# Editing a minibinder against a pseudouridine synthase

Target, a pseudouridine synthase from the Terrabacteria group (possibly a single domain): MQRLQKVLAYANVASRRKAEILILEKRIKVNGKIISELGTKVSSSDIITLDDKPITKATYSYFLLNKPNGFLSTAKDKKNRPTVLDLIEEASIQRLYPIGRLDFNTTGLLLITNDGDLTQKLTHPSFCIPKEYHVKINACLQKKDLSTFCKGIIIDKKYLAVCKEIDILKISYMPKPSTWLKLVITEGKNRQVRKMMQALGYQVLKLKRYRYSFLTIENLTIGAYRPLKIHEIKKLKTLTTQIPN

Starting binder, 66 residues: MDEDLEEDLENYVPRAKWEMRKNGESDTPETLLYYFKKFMRQQDIDEDDVELKDMLYRLFLKYMHR

The two are predicted to dock like this:
């Protein structure tokens, strides 16, 4: 048996906090009886209604989005700016949210789901999920310039940000000097890749997340999305049961 | 021919579609041209470069109709 507010959150009716509000407002019935006490426990066989409408058992969905530029990585925006959920048809009938975030002007791989347990585990700081970024900067780099990224770059005054992998993908001299870098990190500090480049005096011209663990945006056009395959979902869940180190 | 400019155009299309939907606009030639000209202004592209403009507009329509 589980607490009613937890069951409501798992059914994607509301966040756990909002589910408590619904209970206190006497809008939740269990087997036709109004339940207004927090901490009430229910079984899987109990019939739960919100405003006299049965709640449906959640069907878990998992999507891989190639996030385009200019969309917020949030479930909802009070200023009605475009969000990544505006690109997912199923978001009109399911309460979906991104796993982690990409900046407004960052493109690429973003996972979208209603599996709150997986989301919490994948975003937990102790899980060192490798993430591959392709970043274009306003300088021509040489191979010798890459060692600094592996040794570490101080960002936010104190934090030593270290790349697991770094490579040059393309150097262009015309019309202006630029370099495309492949960069793998296992942390997810706010704007980490951008801050690392800025700390070295480079301007980030473009930033794309190409890979998240074993998943890539290969063969997925900008703004498109696809469901995860069953074996991909299983592999992600297996990753979250392993010791991070 | 510029790979970055083609990518910027492809990245713009989902935003243009979102704005059209928000504004209740259909994909009439006038509406599509409006959003394409908006892209050209954002990229500071010379509208007098007719060859580039025509190539980009064909790509824009291709991406809009995916």
């Amino acid at each position: 048996m589980q607490r009613l507010q937890k069951v409501l959150a798992y059914a994607n009716v509301a966040s756990r906090r909002k589910a408590e509000i619904l209970i206190l407002e006497k809008r939740i019935k269990v087997n036709g009886k109004i339940i207004s006490e927090l901490g009430t426990k229910v079984s899987s066989s109990d019939i739960i209604t919100l405003d006299d409408k049965p709640i449906t058992k959640a069907t878990y969905s998992y999507f891989l989005l190639n996030k385009p530029n200019g969309f917020l990585s949030t479930a909802k925006d009070k200023k009605n700016r475009p969000t990544v959920l505006d690109l997912i048809e199923e978001a009109s009938i399911q309460r979906l949210y991104p796993i982690g975030r990409l900046d407004f002007n960052t493109t690429g791989l973003l996972l979208i789901t209603n599996d709150g347990d997986l989301t919490q585990k994948l975003t937990h700081p102790s899980f060192c999920i490798p993430k591959e970024y392709h970043v274009k900067i306003n300088a021509c780099l040489q191979k010798k310039d890459l060692s600094t990224f592996c040794k570490g770059i101080i960002i936010d005054k104190k934090y030593l940000a270290v790349c697991k992998e770094i490579d040059i993908l393309k150097i262009s001299y015309m019309p202006k000097p630029s370099t495309w870098l492949k960069l793998v990190i296992t942390e997810g500090k706010n704007r980490q890749v951008r801050k690392m480049m800025q700390a070295l005096g480079y301007q980030v011209l473009k930033l794309k997340r190409y890979r998240y663990s074993f998943l890539t945006i290969e063969n997925l056009t900008i703004g498109a999305y696809r469901p995860l395959k069953i074996h991909e979902i299983k592999k992600l869940k297996t990753l979250t049961t392993q010791i991070p180190n | 021919m510029d790979e970055d400019l083609e990518e910027d155009l492809e990245n713009y299309v989902p935003r243009a579609k979102w704005e059209m939907r928000k504004n209740g606009e259909s994909d009439t030639p006038e509406t599509l041209l409006y959003y394409f000209k908006k892209f050209m202004r954002q990229q500071d592209i010379d509208e007098d470069d007719v060859e580039l403009k025509d190539m980009l507009y064909r790509l824009f329509l291709k991406y809009m109709h995916r």

The site is built largely from target loops, including Pro68 to Phe71, Asn80 to Pro82, Thr221 and Ile222. Alongside them are the helical residue Asp86 and a cluster of strand lysines: Lys136, Lys170, Lys206 and Lys208. The binder lays its first helix across this surface, with its acidic N-terminal end toward the lysines.

All structures and binding outcomes here are computed, and none is measured. Each design carries one edit to the current lead, initially the starting binder, and is compared with that lead.

## 1. p.Glu3Asp

Binder Glu3, at the start of helix 1, forms a salt bridge with target Lys170. Shortening it to aspartate leaves computed binding about the same, and the edit is not kept. Asp3 makes the same bridge, so either acid appears able to reach. Elsewhere, binder Lys22 loses its hydrogen bond to the target Asn80 backbone at no evident cost.

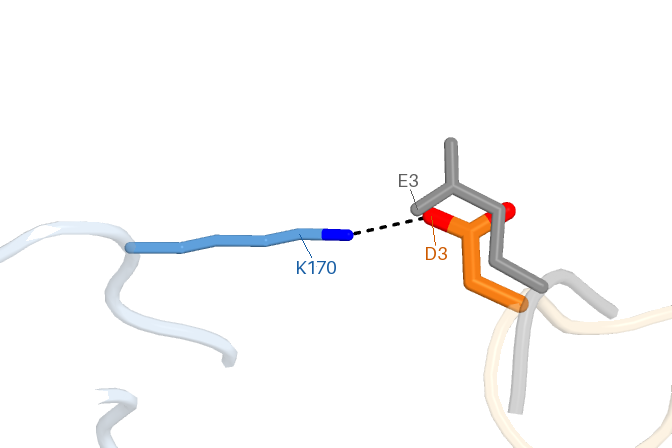
The p.Glu3Asp edit beside target Lys170, with the old side chain in gray, the new one in orange and target residues in blue. Dashes in these pictures mark polar contacts in a single prediction; the text follows the consensus of the predictions, so the two can differ.

## 2. p.Asn11His

Binder Asn11, midway along helix 1, hydrogen-bonds to the backbone of target Asn69 and rests against Asn69 and Ile222. With histidine here, the design is predicted to bind better and becomes the current lead.

His11 preserves those interactions and also reaches target Pro68 and Thr107. The imidazole probably fills more of the space between the loops while still offering a polar partner to the backbone. The gain comes even though binder Glu7 loses its salt bridge to target Lys208, and binder Lys22 its bond to target Asn80.

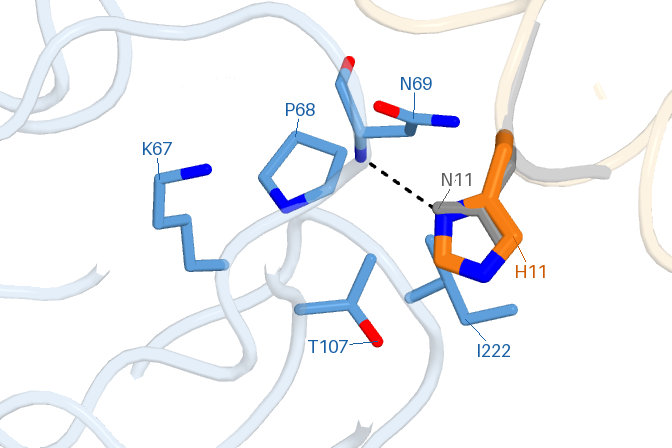
The p.Asn11His edit among target Lys67, Pro68, Asn69, Thr107 and Ile222.

## 3. p.Tyr57Phe

Binder Tyr57, in helix 3, has no consistent contact with the target. The phenylalanine design ranks about level, and the lead is unchanged. Phe57 also stays clear of the target, so the missing hydroxyl seems to have no part in the interface.

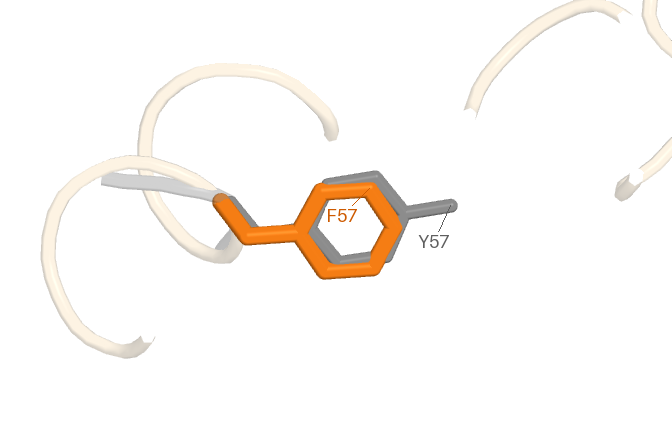
The p.Tyr57Phe edit, with no target residue near enough to show.

## 4. p.Glu25Leu

Binder Glu25 lies in the loop after helix 1 and does not engage the target. Leucine makes little difference to predicted binding and is not carried forward. Leu25 finds no partner either, so its hydrophobic side chain presumably has no target surface to cover.

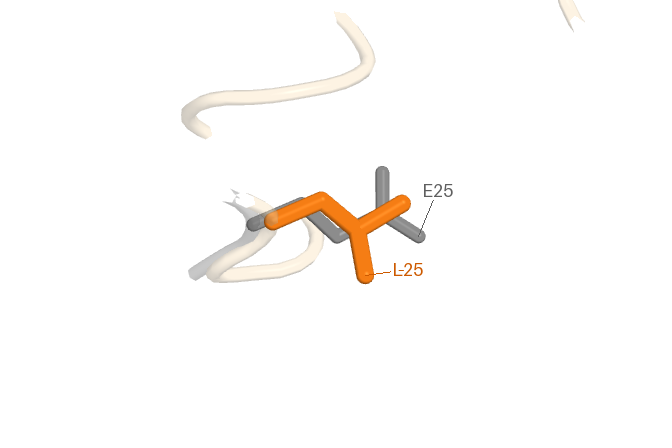
The p.Glu25Leu edit, with no target residue in range.

## 5. p.Glu3Pro

Proline replaces binder Glu3, the acid paired with target Lys170. Computed binding holds roughly steady, and the lead keeps Glu3. Pro3 has no lasting target contact, which suggests that this peripheral salt bridge contributes little. Proline is also generally easier to accommodate in the first turn of a helix than farther along.

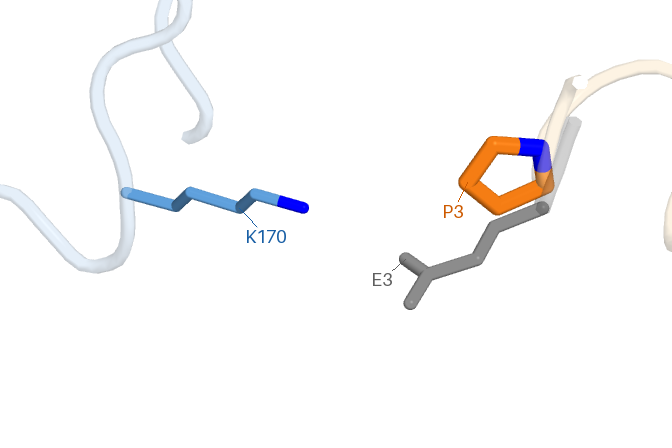
The p.Glu3Pro edit next to target Lys170.

## 6. p.Arg21Met

In the current lead, binder Arg21, late in helix 1, hydrogen-bonds to the backbone of target Asp86. The methionine design is predicted to bind much more weakly and is dropped.

Met21 is long but cannot donate that hydrogen bond, and it no longer engages the target. Binder His11 also parts from target Pro68, and binder Trp18 from target Phe71, while binder Tyr63 picks up target Thr221. Arg21 may therefore help seat the whole helix.

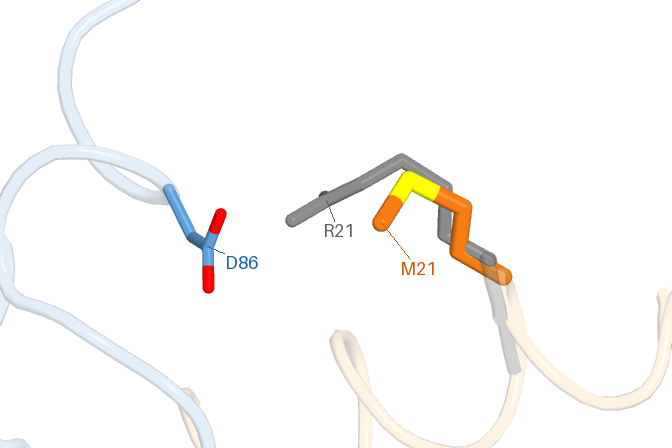
The p.Arg21Met edit beside target Asp86.

## 7. p.Glu7Asp

Binder Glu7, in helix 1, makes a salt bridge with target Lys206 in the current lead. With the shorter aspartate, the design ranks far worse, so Glu7 stays.

Asp7 still pairs with Lys206, but binder Asp4 no longer leans on that lysine and binder His11 loses target Pro68. Holding the bridge with less reach may pull the helix out of position, although these modest contact changes do not fully explain so large a drop.

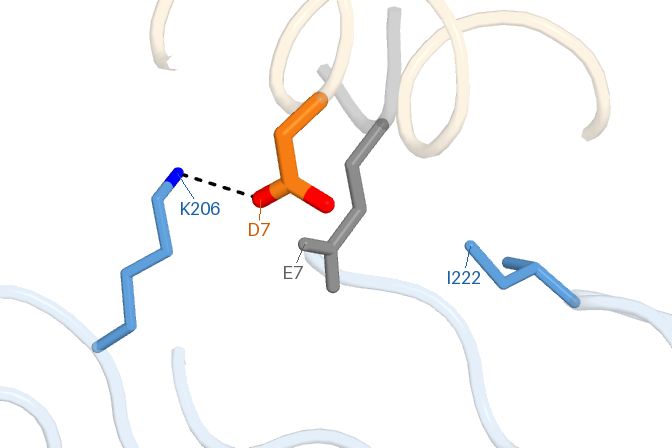
The p.Glu7Asp edit with target Lys206 and Ile222.

## 8. p.Arg15Tyr

Binder Arg15, in helix 1, lies against target Pro82 in the current lead. Computed binding goes down with tyrosine, and the edit is discarded.

Tyr15 still meets Pro82, and binder Lys62 gains target Thr221, but the contacts of binder His11 with target Pro68 and binder Trp18 with target Phe71 disappear. A rigid ring probably fits here less comfortably than the flexible arginine chain, disturbing its neighbors on the helix.

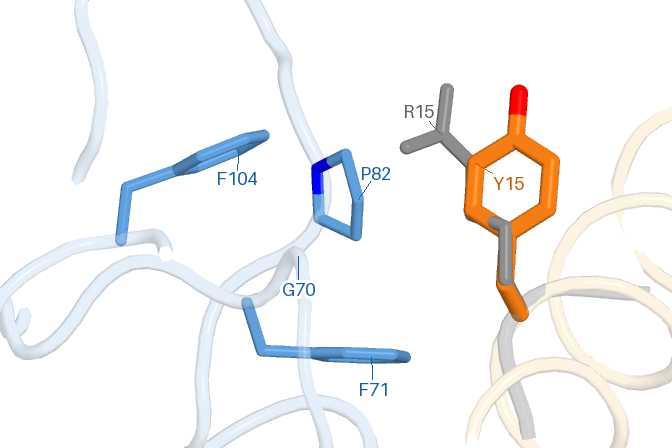
The p.Arg15Tyr edit near target Gly70, Phe71, Pro82 and Phe104.

## 9. p.Arg21Thr

Threonine replaces binder Arg21, the hydrogen-bond donor to the target Asp86 backbone. This design is predicted to bind far worse, and the lead stands.

Thr21 makes no sustained target contact, and again His11 separates from target Pro68 and Trp18 from target Phe71. Methionine offers length without a donor, and threonine a donor without length. Together they suggest that the position needs both, perhaps along with the positive charge.

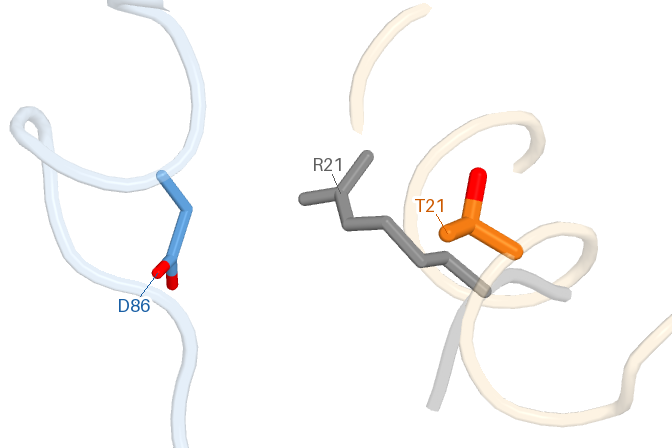
The p.Arg21Thr edit beside target Asp86.

## 10. p.His11Phe

Binder His11 nestles among target Pro68, Asn69, Thr107 and Ile222 and hydrogen-bonds to the Asn69 backbone. Phenylalanine in its place ranks far worse and is not adopted.

The binder can no longer be placed reliably on the target, so there are no new contacts to interpret. Asparagine and histidine both have polar side chains that can bond to a backbone. Phenylalanine lacks this ability and is bulkier, and either difference could be responsible.

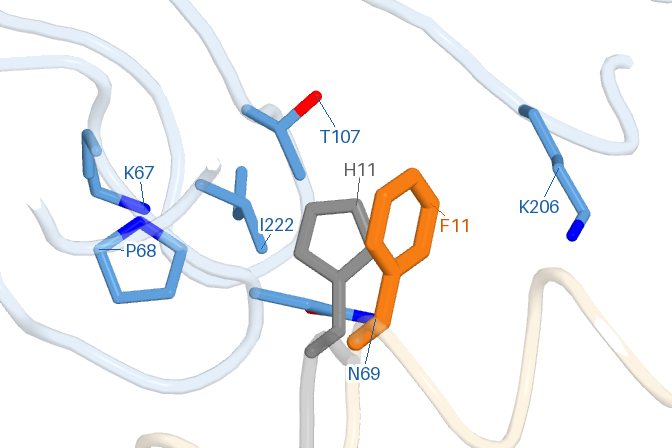
The p.His11Phe edit with target Lys67, Pro68, Asn69, Thr107, Lys206 and Ile222.

## 11. p.Arg66Tyr

Binder Arg66, the C-terminal residue, rests on target Thr221. The tyrosine design is predicted to bind more weakly, so arginine remains.

Tyr66 does not hold on to the target, and binder Tyr63 meets Thr221 instead. The His11 contact with target Pro68 and the Trp18 contact with target Phe71 are lost as well. A small shift of the whole binder may matter more here than the terminal contact itself.

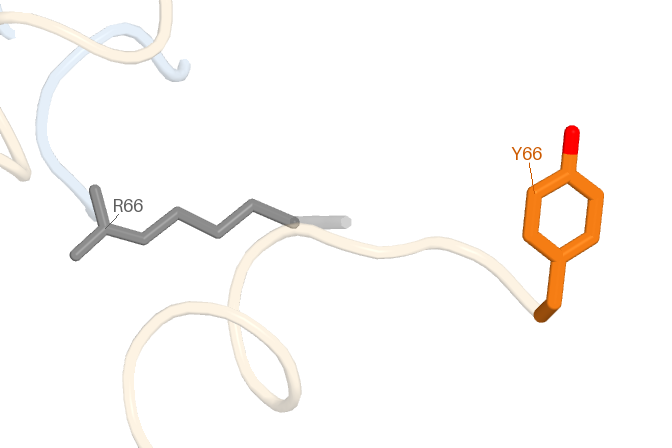
The p.Arg66Tyr edit, with the old binder superimposed on the new pose and no target residue close enough to show.

## 12. p.Pro14Val

Binder Pro14, inside helix 1, sits against target Pro68 and Phe71. With valine, computed binding goes up, and this design becomes the current lead, carrying both His11 and Val14.

Val14 retains those partners and adds target Ile222 and Gly223. Binder Asp4 now touches and hydrogen-bonds to target Trp180, and binder Glu7 regains its salt bridge with target Lys208. The branched side chain probably fills this largely nonpolar patch better. Removing a mid-helix proline also restores a backbone NH, which may let the N-terminal turns settle closer to the target.

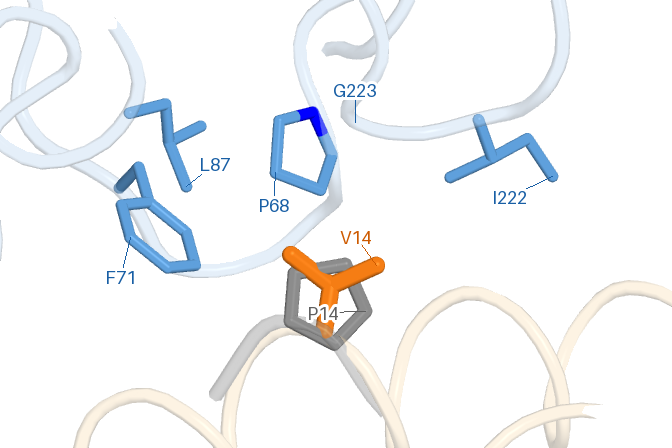
The p.Pro14Val edit among target Pro68, Phe71, Leu87, Ile222 and Gly223.

## 13. p.Asp4Glu

Binder Asp4, early in helix 1, forms a salt bridge with target Lys136, hydrogen-bonds to Trp180 and lies against Trp180 and Lys206. Lengthening it to glutamate yields a similar ranking, and the lead keeps Asp4.

Glu4 bridges both Lys136 and Lys206 and maintains the Trp180 interactions. Flexible lysines can probably accommodate either acid, and the extra ion pair brings no clear predicted benefit.

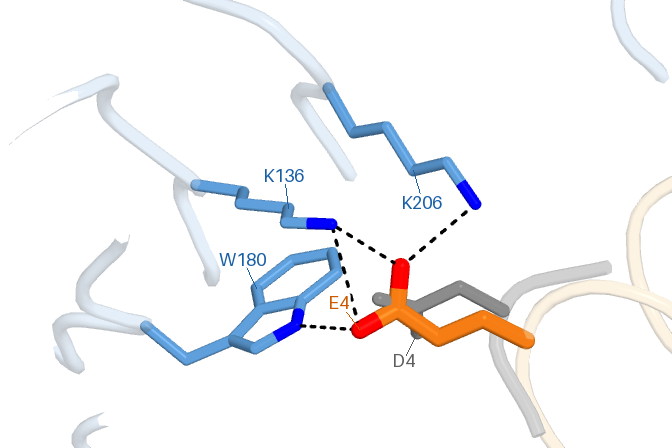
The p.Asp4Glu edit with target Lys136, Trp180 and Lys206.

## 14. p.Glu25Leu

Binder Glu25, still without a target partner in its loop, is changed to leucine in the lead that now contains Val14. Predicted binding is again essentially unchanged, and the edit is left out. Leu25 remains off the interface, so the change at position 14 does not appear to bring this residue into play.

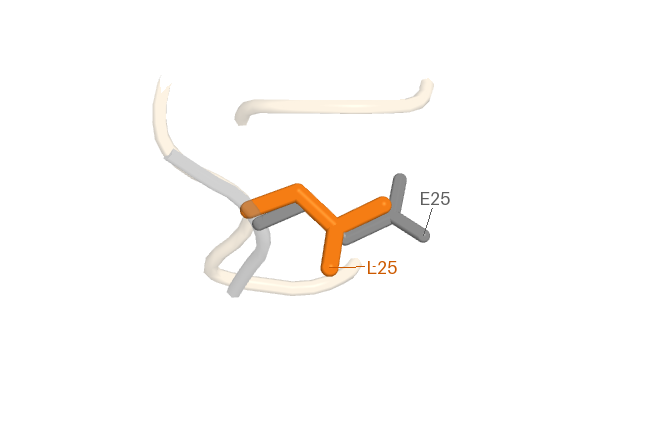
The p.Glu25Leu edit, with no target residue nearby to draw.

## 15. p.Arg15Asp

In the current lead, binder Arg15 hydrogen-bonds to the backbone of target Gly70 and lies across Phe71 and Pro82. Computed binding goes down sharply with aspartate, and Arg15 is retained.

Asp15 only grazes Phe71 and Pro82, and the Gly70 bond is gone. A short carboxylate can neither cover that surface nor donate to a backbone carbonyl. Taken with the tyrosine design, this points to a preference for a long, flexible, positively charged side chain.

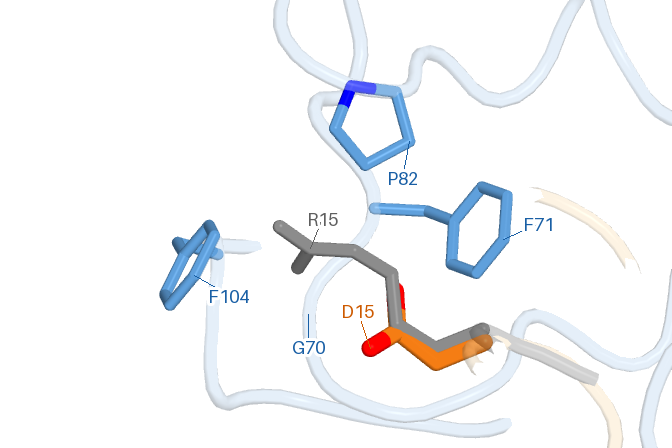
The p.Arg15Asp edit near target Gly70, Phe71, Pro82 and Phe104.

## 16. p.Pro29Asp

Binder Pro29, in helix 2, is not part of the interface. Aspartate ranks about equal with it and is not taken up. Asp29 likewise has no target partner, so the added charge probably has little to act on.

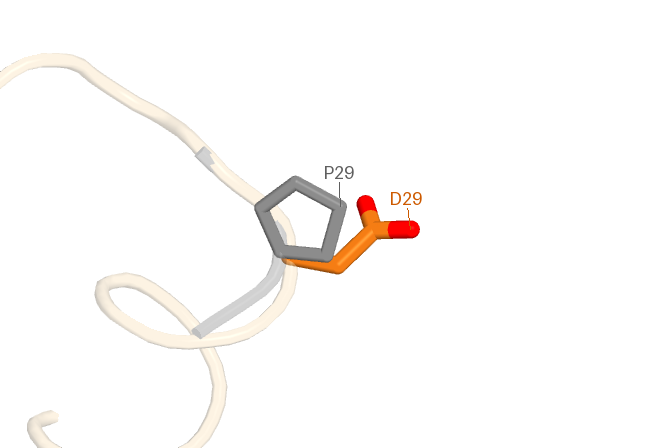
The p.Pro29Asp edit, with no target residue within drawing range.

## 17. p.Lys62Glu

Binder Lys62, in helix 3, has no persistent target contact in the current lead. Reversing its charge with glutamate leaves computed binding much as it is, and the lead is unchanged. Glu62 does not engage the target either, which likely explains the tolerance.

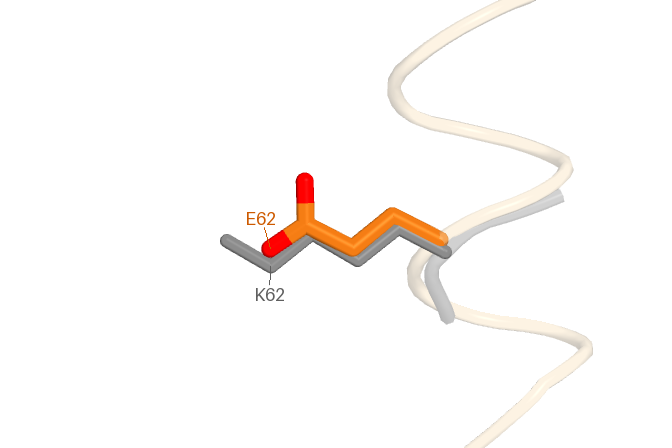
The p.Lys62Glu edit, with no target residue close enough to appear.

## The final design and what the target wants

The best design overall combines p.Asn11His and p.Pro14Val: MDEDLEEDLEHYVVRAKWEMRKNGESDTPETLLYYFKKFMRQQDIDEDDVELKDMLYRLFLKYMHR

It is predicted to bind far better than the starting binder, and its interface is modelled with confidence.

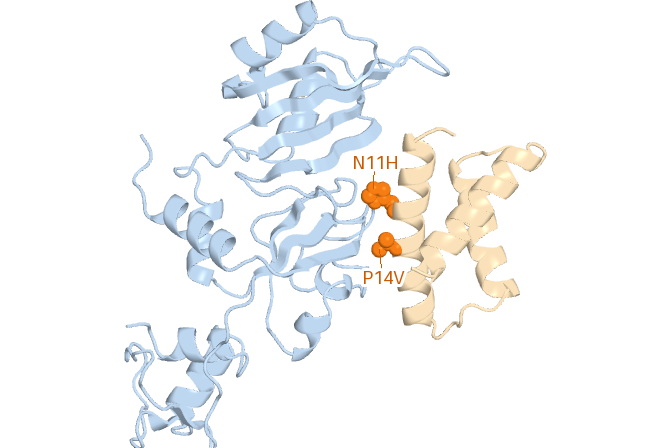
The final complex, with the target in pale blue, the binder in pale orange and the side chains that differ from the start as orange spheres.

The predictions favor a binder whose first helix carries the interface. At its center, they favor a polar ring, His11, that bonds to the target Asn69 backbone, and a compact hydrophobic residue, Val14, against target Pro68, Phe71, Ile222 and Gly223.

Toward the target lysines, the helix presents acids. Position 4 accepts aspartate or glutamate, position 7 prefers the longer glutamate, and position 3 can do without its charge. Binder Asp8 pairs with target Lys206 and binder Glu10 touches target Ile222, though neither is tested by an edit.

Farther along, arginine is favored at position 15, for the target Gly70 backbone, Phe71 and Pro82. It is also favored at position 21, although its bond to target Asp86 is not a stable feature of the final model. Binder Trp18 covers target Phe71, Arg81, Pro82 and Asp86, and binder Lys22 bonds to the target Asn80 backbone, both also untested.

Away from the interface, the edits at binder positions 25, 29, 57 and 62 make little predicted difference. The predictions argue against aspartate at 7, phenylalanine at 11, proline at 14, tyrosine or aspartate at 15, methionine or threonine at 21, and tyrosine at 66.